The target is the GIY-YIG domain of UvrABC system protein C from Kocuria rhizophila.

Target sequence: TNPGVYRFRDEHGRVIYVGKAKNLRNRVSSYFAPLHQLAPKTRAMVTTAAAVQWTVVGSEFESLQLEYTWIKEFAPRFNI

Starting nanobody, numbered sequentially along the chain: QVQLQESGGGLVQAGGSLRLSCAASGSLSSMDYVGWYRQAPGKEREFVAGISKSGSTNYADSVKGRFTISRDNDTVYLQMNSLKPEDTAVYYCAALKFEDRGGSEARIYWGQGTQVTVSS

Folding the sequences together gives this model.
């Protein structure tokens, strides 16, 4: 499993949420077939989203750096 | 572009049954996950039931034993038995498709919703 950083986009292409995960397919799938309750803000994000894109990185440290960079760049409304 | 359309909603008395259908303009057989969600007035959309490409199912605790999700090649169904007034909501179909060709993307599709009203 490789760590990575993902970003959710709405139907207009705007980045609305950025996150990181050790297993990207599992993390993305969990938003749609949750084994646990999602927080209300997270549920709102998922129902707004039309796409998710991700980038694999070489380490968890790199994932933290890229996550921070994308949050600064896109100012996603669900990351506040 | 894949578009999802729900059908089968309506008005039913408590204790009754309804069967919802979700169809895609393309094909649902290629989707990695298809699920049903619902939203009652003044509440947030909540998960109801889901089915994976491999056929694995899961259900919200509030509907276990009463609702059954199933699929054929082009249609996903939600059989709703022993309906209660608290099941009143707009029911939405959603699908998730991973775009695995060299890419790092998944597409998310939502339907327009179908109203289910359960009277006491």
């Amino acid at each position: 499993t490789n760590p990575g950083v993902y970003r959710f986009r709405d139907e207009h292409g705007r980045v609305i949420y950025v996150g990181k995960a050790k297993n990207l397919r599992n993390r993305v799938s969990s938003y749609f077939a949750p084994l646990h309750q999602l927080a209300p803000k997270t549920r709102a994000m998922v129902t707004t989203a039309a796409a998710v894109q991700w980038t694999v990185v070489g380490s968890e440290f790199e994932s933290l750096q890229l996550e921070y960079t994308w949050i600064k760049e896109f100012a996603p409304r669900f990351n506040i | 572009q894949v578009q999802l359309q729900e059908s089968g909603g309506g008005l039913v008395q408590a204790g009754g049954s309804l069967r919802l259908s979700c169809a895609a303009s393309g094909s649902l057989s290629s989707m990695d996950y298809v699920g049903w969600y619902r939203q009652a007035p003044g509440k947030e959309r909540e998960f109801v039931a889901g089915i994976s490409k491999s056929g694995s199912t899961n259900y919200a605790d509030s509907v276990k034993g009463r609702f059954t999700i199933s699929r054929d090649n082009d249609t996903v169904y939600l059989q709703m038995n022993s309906l209660k007034p608290e099941d009143t909501a707009v029911y939405y179909c959603a699908a998730l498709k991973f775009e695995d060709r060299g890419g790092s993307e998944a597409r998310i599709y939502w339907g327009q919703g179908t109203q289910v009203t359960v009277s006491s």

Every structure described here, and every gain, loss or tie, is a computed estimate rather than a measurement.

The first design carried Ala106Trp in the binder's CDR3, a swap expected to reduce affinity sharply. In the starting nanobody, which served as the reference, Ala106 formed a backbone-to-backbone hydrogen bond with Val52 on a strand of the target. With tryptophan, no reliable binding pose emerged. Main-chain pairing requires two chains to lie close together, and the bulky indole probably could not fit between them.

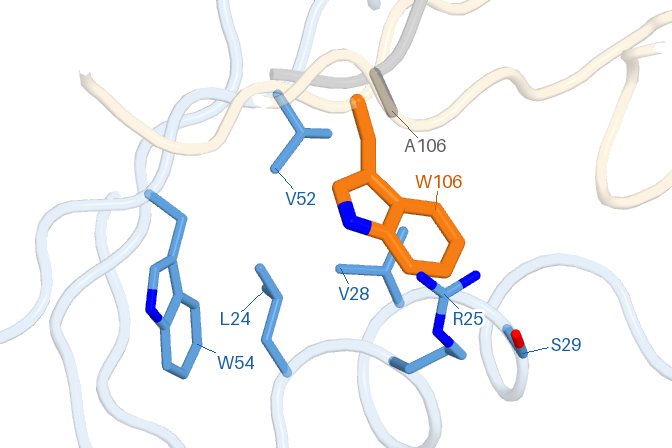
Ala106Trp near the target's Val28, Val52 and Trp54, with the old side chain in gray, the new one in orange and target residues in blue. These views use one predicted model apiece and draw its polar contacts as dashes; a bond that most other predictions lack is treated as absent in the text.

Leu96Met + Ala106Phe came out far behind in the prediction. Both positions lie in CDR3, where Leu96 had rested against the target's helical Phe32. The complex could no longer be modelled with confidence. Methionine preserves much of leucine's hydrophobic character, so the ring at 106 was the likelier culprit, although the two swaps were not separated.

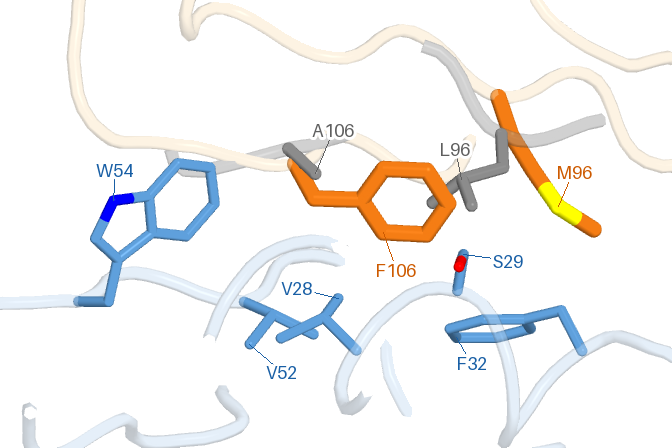
Leu96Met + Ala106Phe with the target's Val28, Phe32, Val52 and Trp54.

Ala106Met, on its own, was also expected to cause a large loss of affinity. The pose that had paired Ala106 with the target's Val52 gave way to an uncertain one. Methionine is unbranched and can bend around obstacles, so the result suggested that this site lacked room even for a flexible chain.

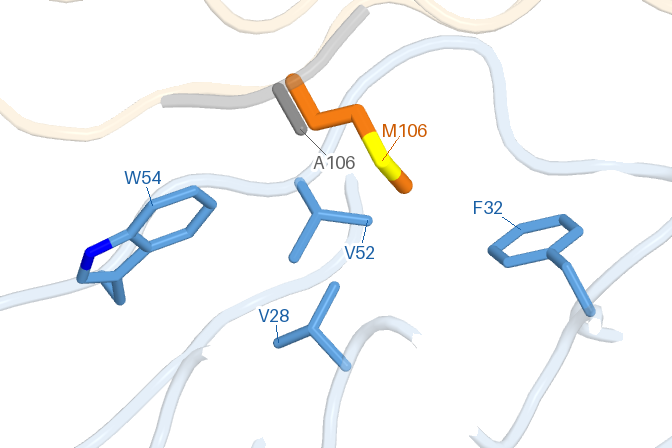
Ala106Met among the target's Val28, Phe32, Val52 and Trp54.

For Asp100Gly + Glu105Tyr + Ala106Val, all in CDR3, the prediction was reduced affinity. Asp100 had formed a salt bridge with the target's Arg25, and Glu105 had lain against its Gln53. Glycine removed the charge, tyrosine added a ring, and valine put a branch beside the paired backbone. Any of these could have contributed, and there was no trustworthy pose to distinguish them.

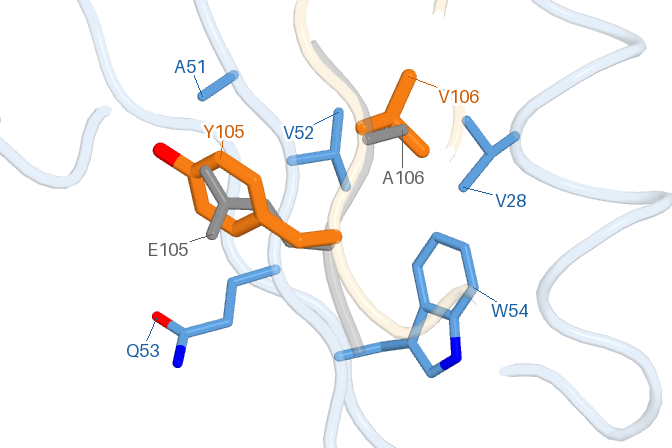
The Glu105Tyr and Ala106Val swaps beside the target's Val28 and its strand from Ala51 to Trp54.

Asp32Glu + Arg107Leu came out ahead in the prediction and became the reference. In CDR1, Asp32 had formed a salt bridge with the target's Arg25, whereas the longer Glu32 only grazed Ser29. In CDR3, Arg107 had packed against the target's Ala51, while Leu107 made glancing contact with Ala50 and Ala51. Neither local change explained the gain.

Elsewhere, the backbone of the binder's Phe47 gained a hydrogen bond to the target's Gln37, and the binder's Asn58 bonded to the backbone of the target's Ala33 and Pro34. The binder's Glu44 lost its salt bridge to the target's Arg43, and the binder's Phe98 left the target's Trp54. A better fit against the target loop may have outweighed these losses, but neither swap could be credited alone.

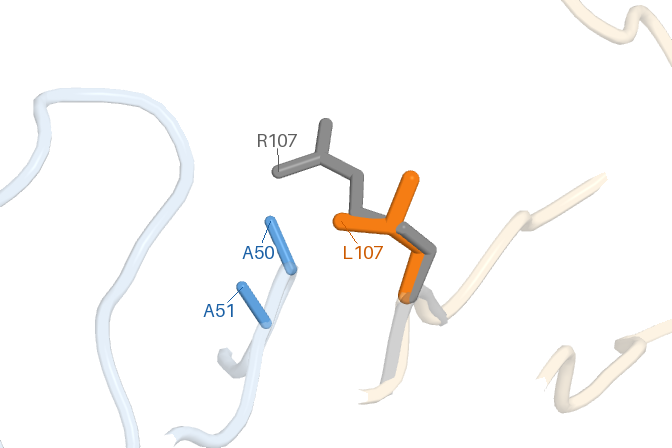
The Arg107Leu swap next to the target's Ala50 and Ala51.

Glu105Asp + Ile108Pro was expected to weaken binding severely. Ile108, in CDR3, had packed against the target's Phe8, Phe32, Ala49, Ala50 and Ala51 while pairing its backbone with Ala50. No dependable pose remained after the swaps. Proline lacks an amide hydrogen, restricts the backbone and cannot reach as far as isoleucine, so it plausibly spoiled both roles. The shorter Asp105 may also have lost touch with the target's Gln53.

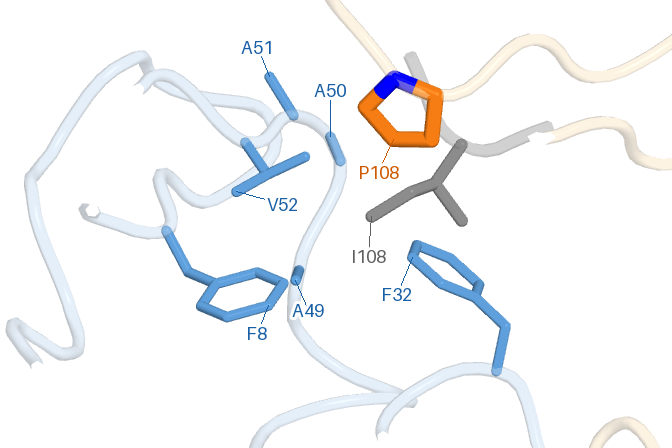
The Ile108Pro swap with the target's Phe8, Phe32 and Ala49 to Val52.

The single CDR3 swap Ser104Asn was expected to enhance affinity, and it was carried into the reference. Ser104 had both packed against the target's Trp54 and paired with its backbone. Asparagine preserved these contacts and added a side-chain hydrogen bond to the Trp54 backbone. Its amide reaches farther than a serine hydroxyl, which may have let it satisfy an exposed polar group on the strand.

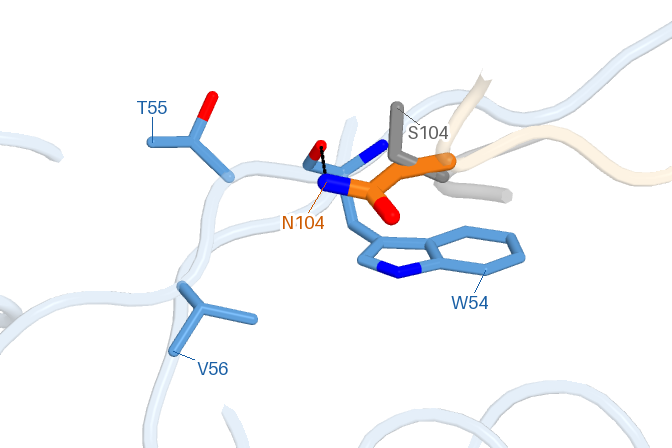
Ser104Asn alongside the target's Trp54, Thr55 and Val56.

Val34Thr + Thr57Glu + Glu99Met left predicted affinity essentially unchanged, and the swaps were not kept. These positions, in CDR1, CDR2 and CDR3 respectively, made no persistent contact with the target before or after. The side-chain bond from the binder's Asn104 to the target's Trp54 disappeared without an evident penalty, a reason not to lean too heavily on that bond as an explanation.

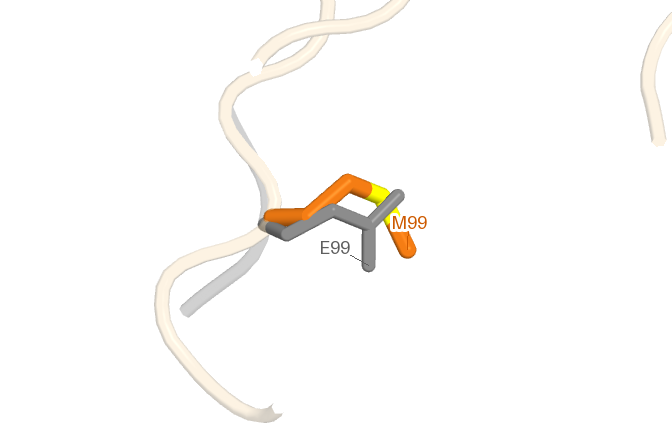
The Glu99Met swap, with no target residue near enough to be drawn.

With Leu96Ala + Phe98His + Glu99Val in CDR3, the design fell far behind in the prediction. Leu96 had covered the target's Val28 and Phe32, but alanine reached only Phe32. Phe98 had packed against the target's Arg25 and Val28, whereas histidine lay against Phe32. Val99 made no lasting contact. The whole binder shifted, losing the hydrogen bond from its framework Tyr37 to the target's Phe32 backbone and the packing of its Glu44 on the target's Pro40. Its Tyr33 moved from the target's Ala33 toward Leu35 and His36. Leaving Val28 poorly covered may have unseated the binder from the helix.

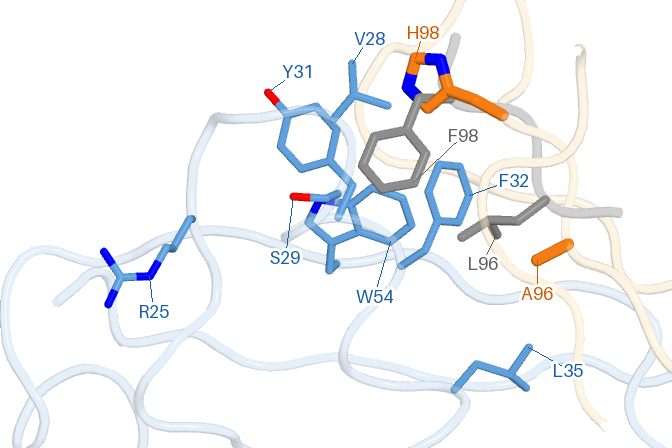
The Leu96Ala and Phe98His swaps near the target's Arg25, Val28, Ser29 and Phe32.

Tyr33Leu + Phe98Leu + Ala106Val was expected to reduce affinity greatly. Tyr33, in CDR1, had bonded to the target's Phe32 backbone and packed against Phe32 and Ala33. Ala106, still paired with the target's Val52, touched Trp54 in this reference. The new design had no convincing pose. Enlarging residue 106 again accompanied a loss, but removing the aromatic rings at 33 and 98 could also have mattered.

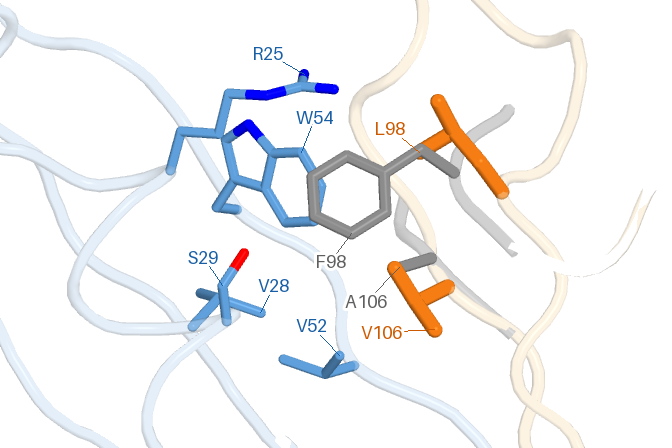
The Phe98Leu and Ala106Val swaps with the target's Arg25, Val28, Val52 and Trp54.

Tyr33Val alone finished about level with the reference in the prediction and was set aside. Valine gave up the hydrogen bond to the target's Phe32 and the contact with Ala33, yet still packed against Phe32. The binder's Asn104 meanwhile gained a hydrogen bond to the target's Trp54. A small hydrophobic side chain apparently sufficed at position 33.

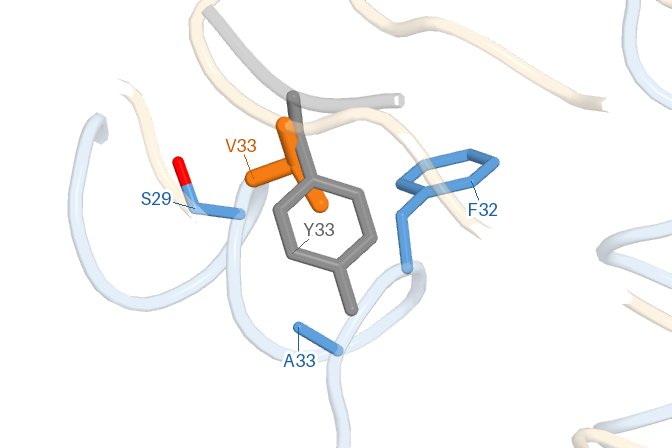
Tyr33Val beside the target's Ser29, Phe32 and Ala33.

A steep drop in affinity was predicted for Leu96Pro + Asn104Arg + Leu107Ile, all in CDR3. Pro96 kept contact with the target's Phe32 but not Val28. Arg104 still paired with and packed against the target's Trp54, though without asparagine's side-chain bond, and Ile107 brushed Ala50 and Ala51 much as leucine had. In the binder's framework, Tyr37 lost its bond to the target's Phe32, Glu44 left Pro40, and Phe47 left Pro34. New packing elsewhere did not compensate. The resemblance to the design containing Leu96Ala pointed toward position 96, without proving it responsible.

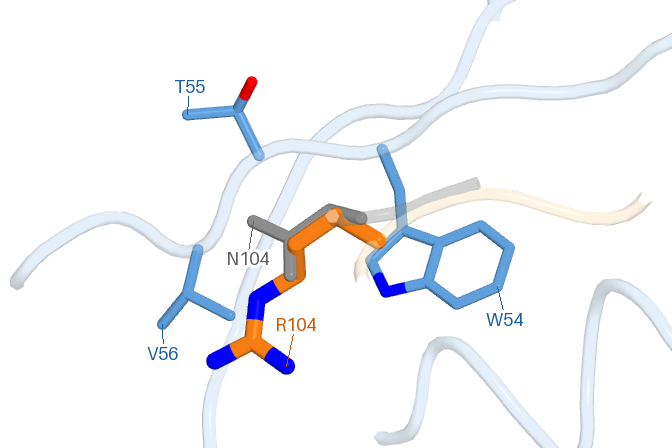
The Asn104Arg swap by the target's Trp54, Thr55 and Val56.

Tyr33Val + Phe98Ala + Glu99Met was expected to enhance affinity, and all three swaps entered the reference. Val33 packed against the target's Ser29 and Phe32. Ala98 gave up phenylalanine's contacts with the target's Arg25 and Val28. Met99, at a position previously out of contact, took over that surface, extended to Trp54 and formed a hydrogen bond from its backbone to Arg25. The binder's Glu32 now packed against the target's Arg25, its Gly103 backbone bonded to Trp54, and its Glu105 bonded to Gln53, while Asn104 lost its side-chain contacts with Trp54.

Tyr33Val had been neutral alone, and Glu99Met had been part of a neutral design that retained Phe98. The likely reading was cooperation: removing the ring at 98 let the loop rearrange and bring methionine into the space between the target's helix and strand. Phe98Ala was never tested by itself.

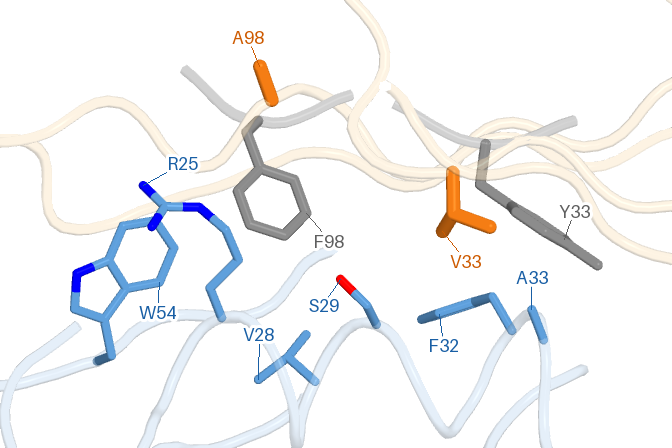
The Tyr33Val and Phe98Ala swaps with the target's Arg25, Val28, Ser29, Phe32 and Trp54.

Leu96Arg came out far behind in the prediction. Leucine had sat against the target's Val28 and Phe32, and with arginine the binder could not be placed reliably. A long, charged side chain would be costly to bury on that nonpolar patch, which probably accounted for the loss.

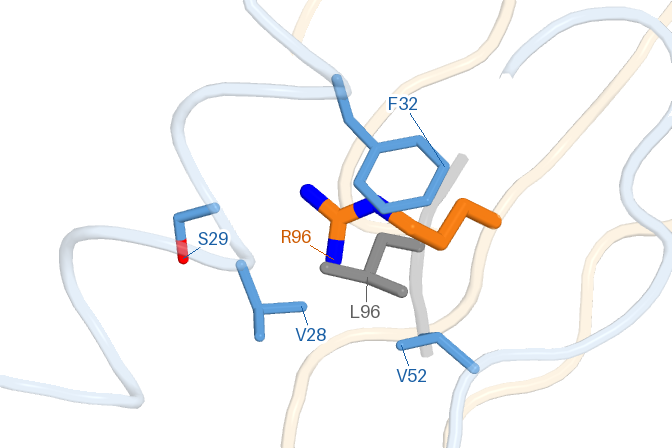
Leu96Arg near the target's Val28, Ser29, Phe32 and Val52.

Arg101Glu + Ala106Val was expected to lower affinity substantially. Arg101, in CDR3, had been close to the target's Arg25, so reversing its charge could in principle have turned repulsion into attraction. No well-defined pose emerged, however. Crowding by Val106 near the target's Val52 and Trp54 may have masked any benefit, leaving the value of the charge reversal unknown.

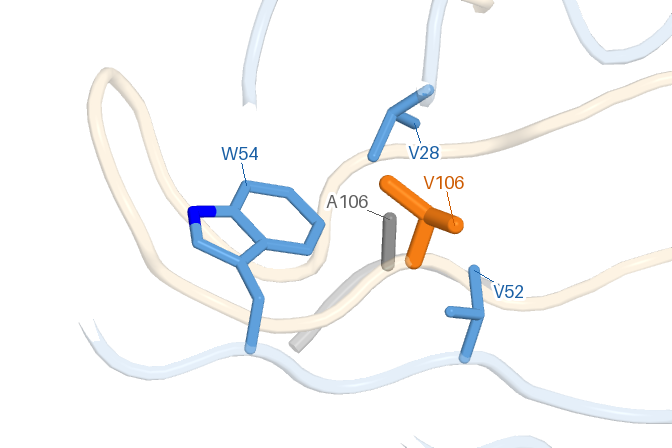
The Ala106Val swap with the target's Val28, Val52 and Trp54.

Met31Phe, in CDR1, fell behind the reference in the prediction. Neither methionine nor phenylalanine touched the target consistently, so the contacts did not explain the result. An indirect effect on the shape of the loop was possible.

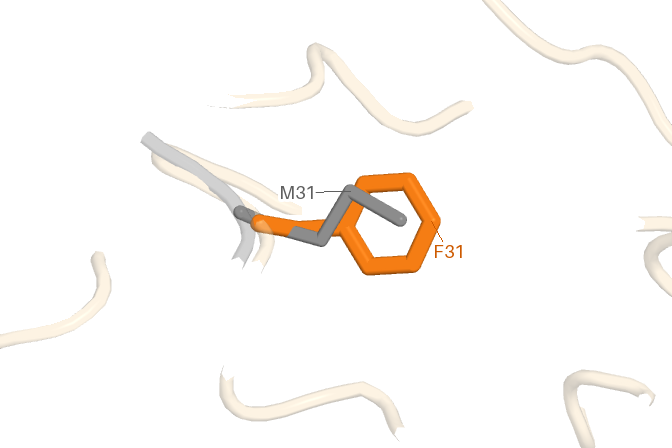
Met31Phe, with no target residue within drawing range.

The best design overall combined Asp32Glu + Tyr33Val + Phe98Ala + Glu99Met + Ser104Asn + Arg107Leu. It came out far ahead of the starting nanobody in the prediction, with a confidently modelled interface in which the binder's Glu32 formed a salt bridge to the target's Arg25.

Final sequence: QVQLQESGGGLVQAGGSLRLSCAASGSLSSMEVVGWYRQAPGKEREFVAGISKSGSTNYADSVKGRFTISRDNDTVYLQMNSLKPEDTAVYYCAALKAMDRGGNEALIYWGQGTQVTVSS

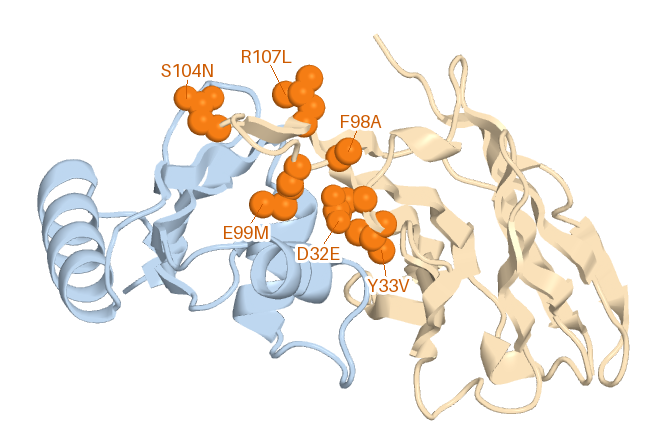
The final complex, with the target in pale blue, the binder in pale orange and the side chains that differ from the start as orange spheres.

For this target, the predictions favored a CDR3 that paired with the exposed strand while covering the neighboring hydrophobic surface. The backbones of binder residues 104, 106 and 108 bonded to the target's Trp54, Val52 and Ala50. Asparagine was preferred to serine at 104, position 106 did best as a small alanine, and Ile108 filled the patch around the target's Phe8 and Phe32. On the helix, the favored arrangement placed Leu96 against the target's Val28 and Phe32, with a small residue at 98 and a flexible, nonpolar Met99 spanning Arg25, Val28 and Trp54. The binder's acidic residue at 32 complemented the target's Arg25, and valine was enough at 33. The binder's Tyr37, Phe47 and Asn58 completed the interface along the target's Phe32 to Gln37.

The predictions argued most clearly against extra bulk at binder position 106 and a positive charge at 96. Designs that shortened Leu96 or put proline at 108 also fared poorly, although other swaps accompanied those changes.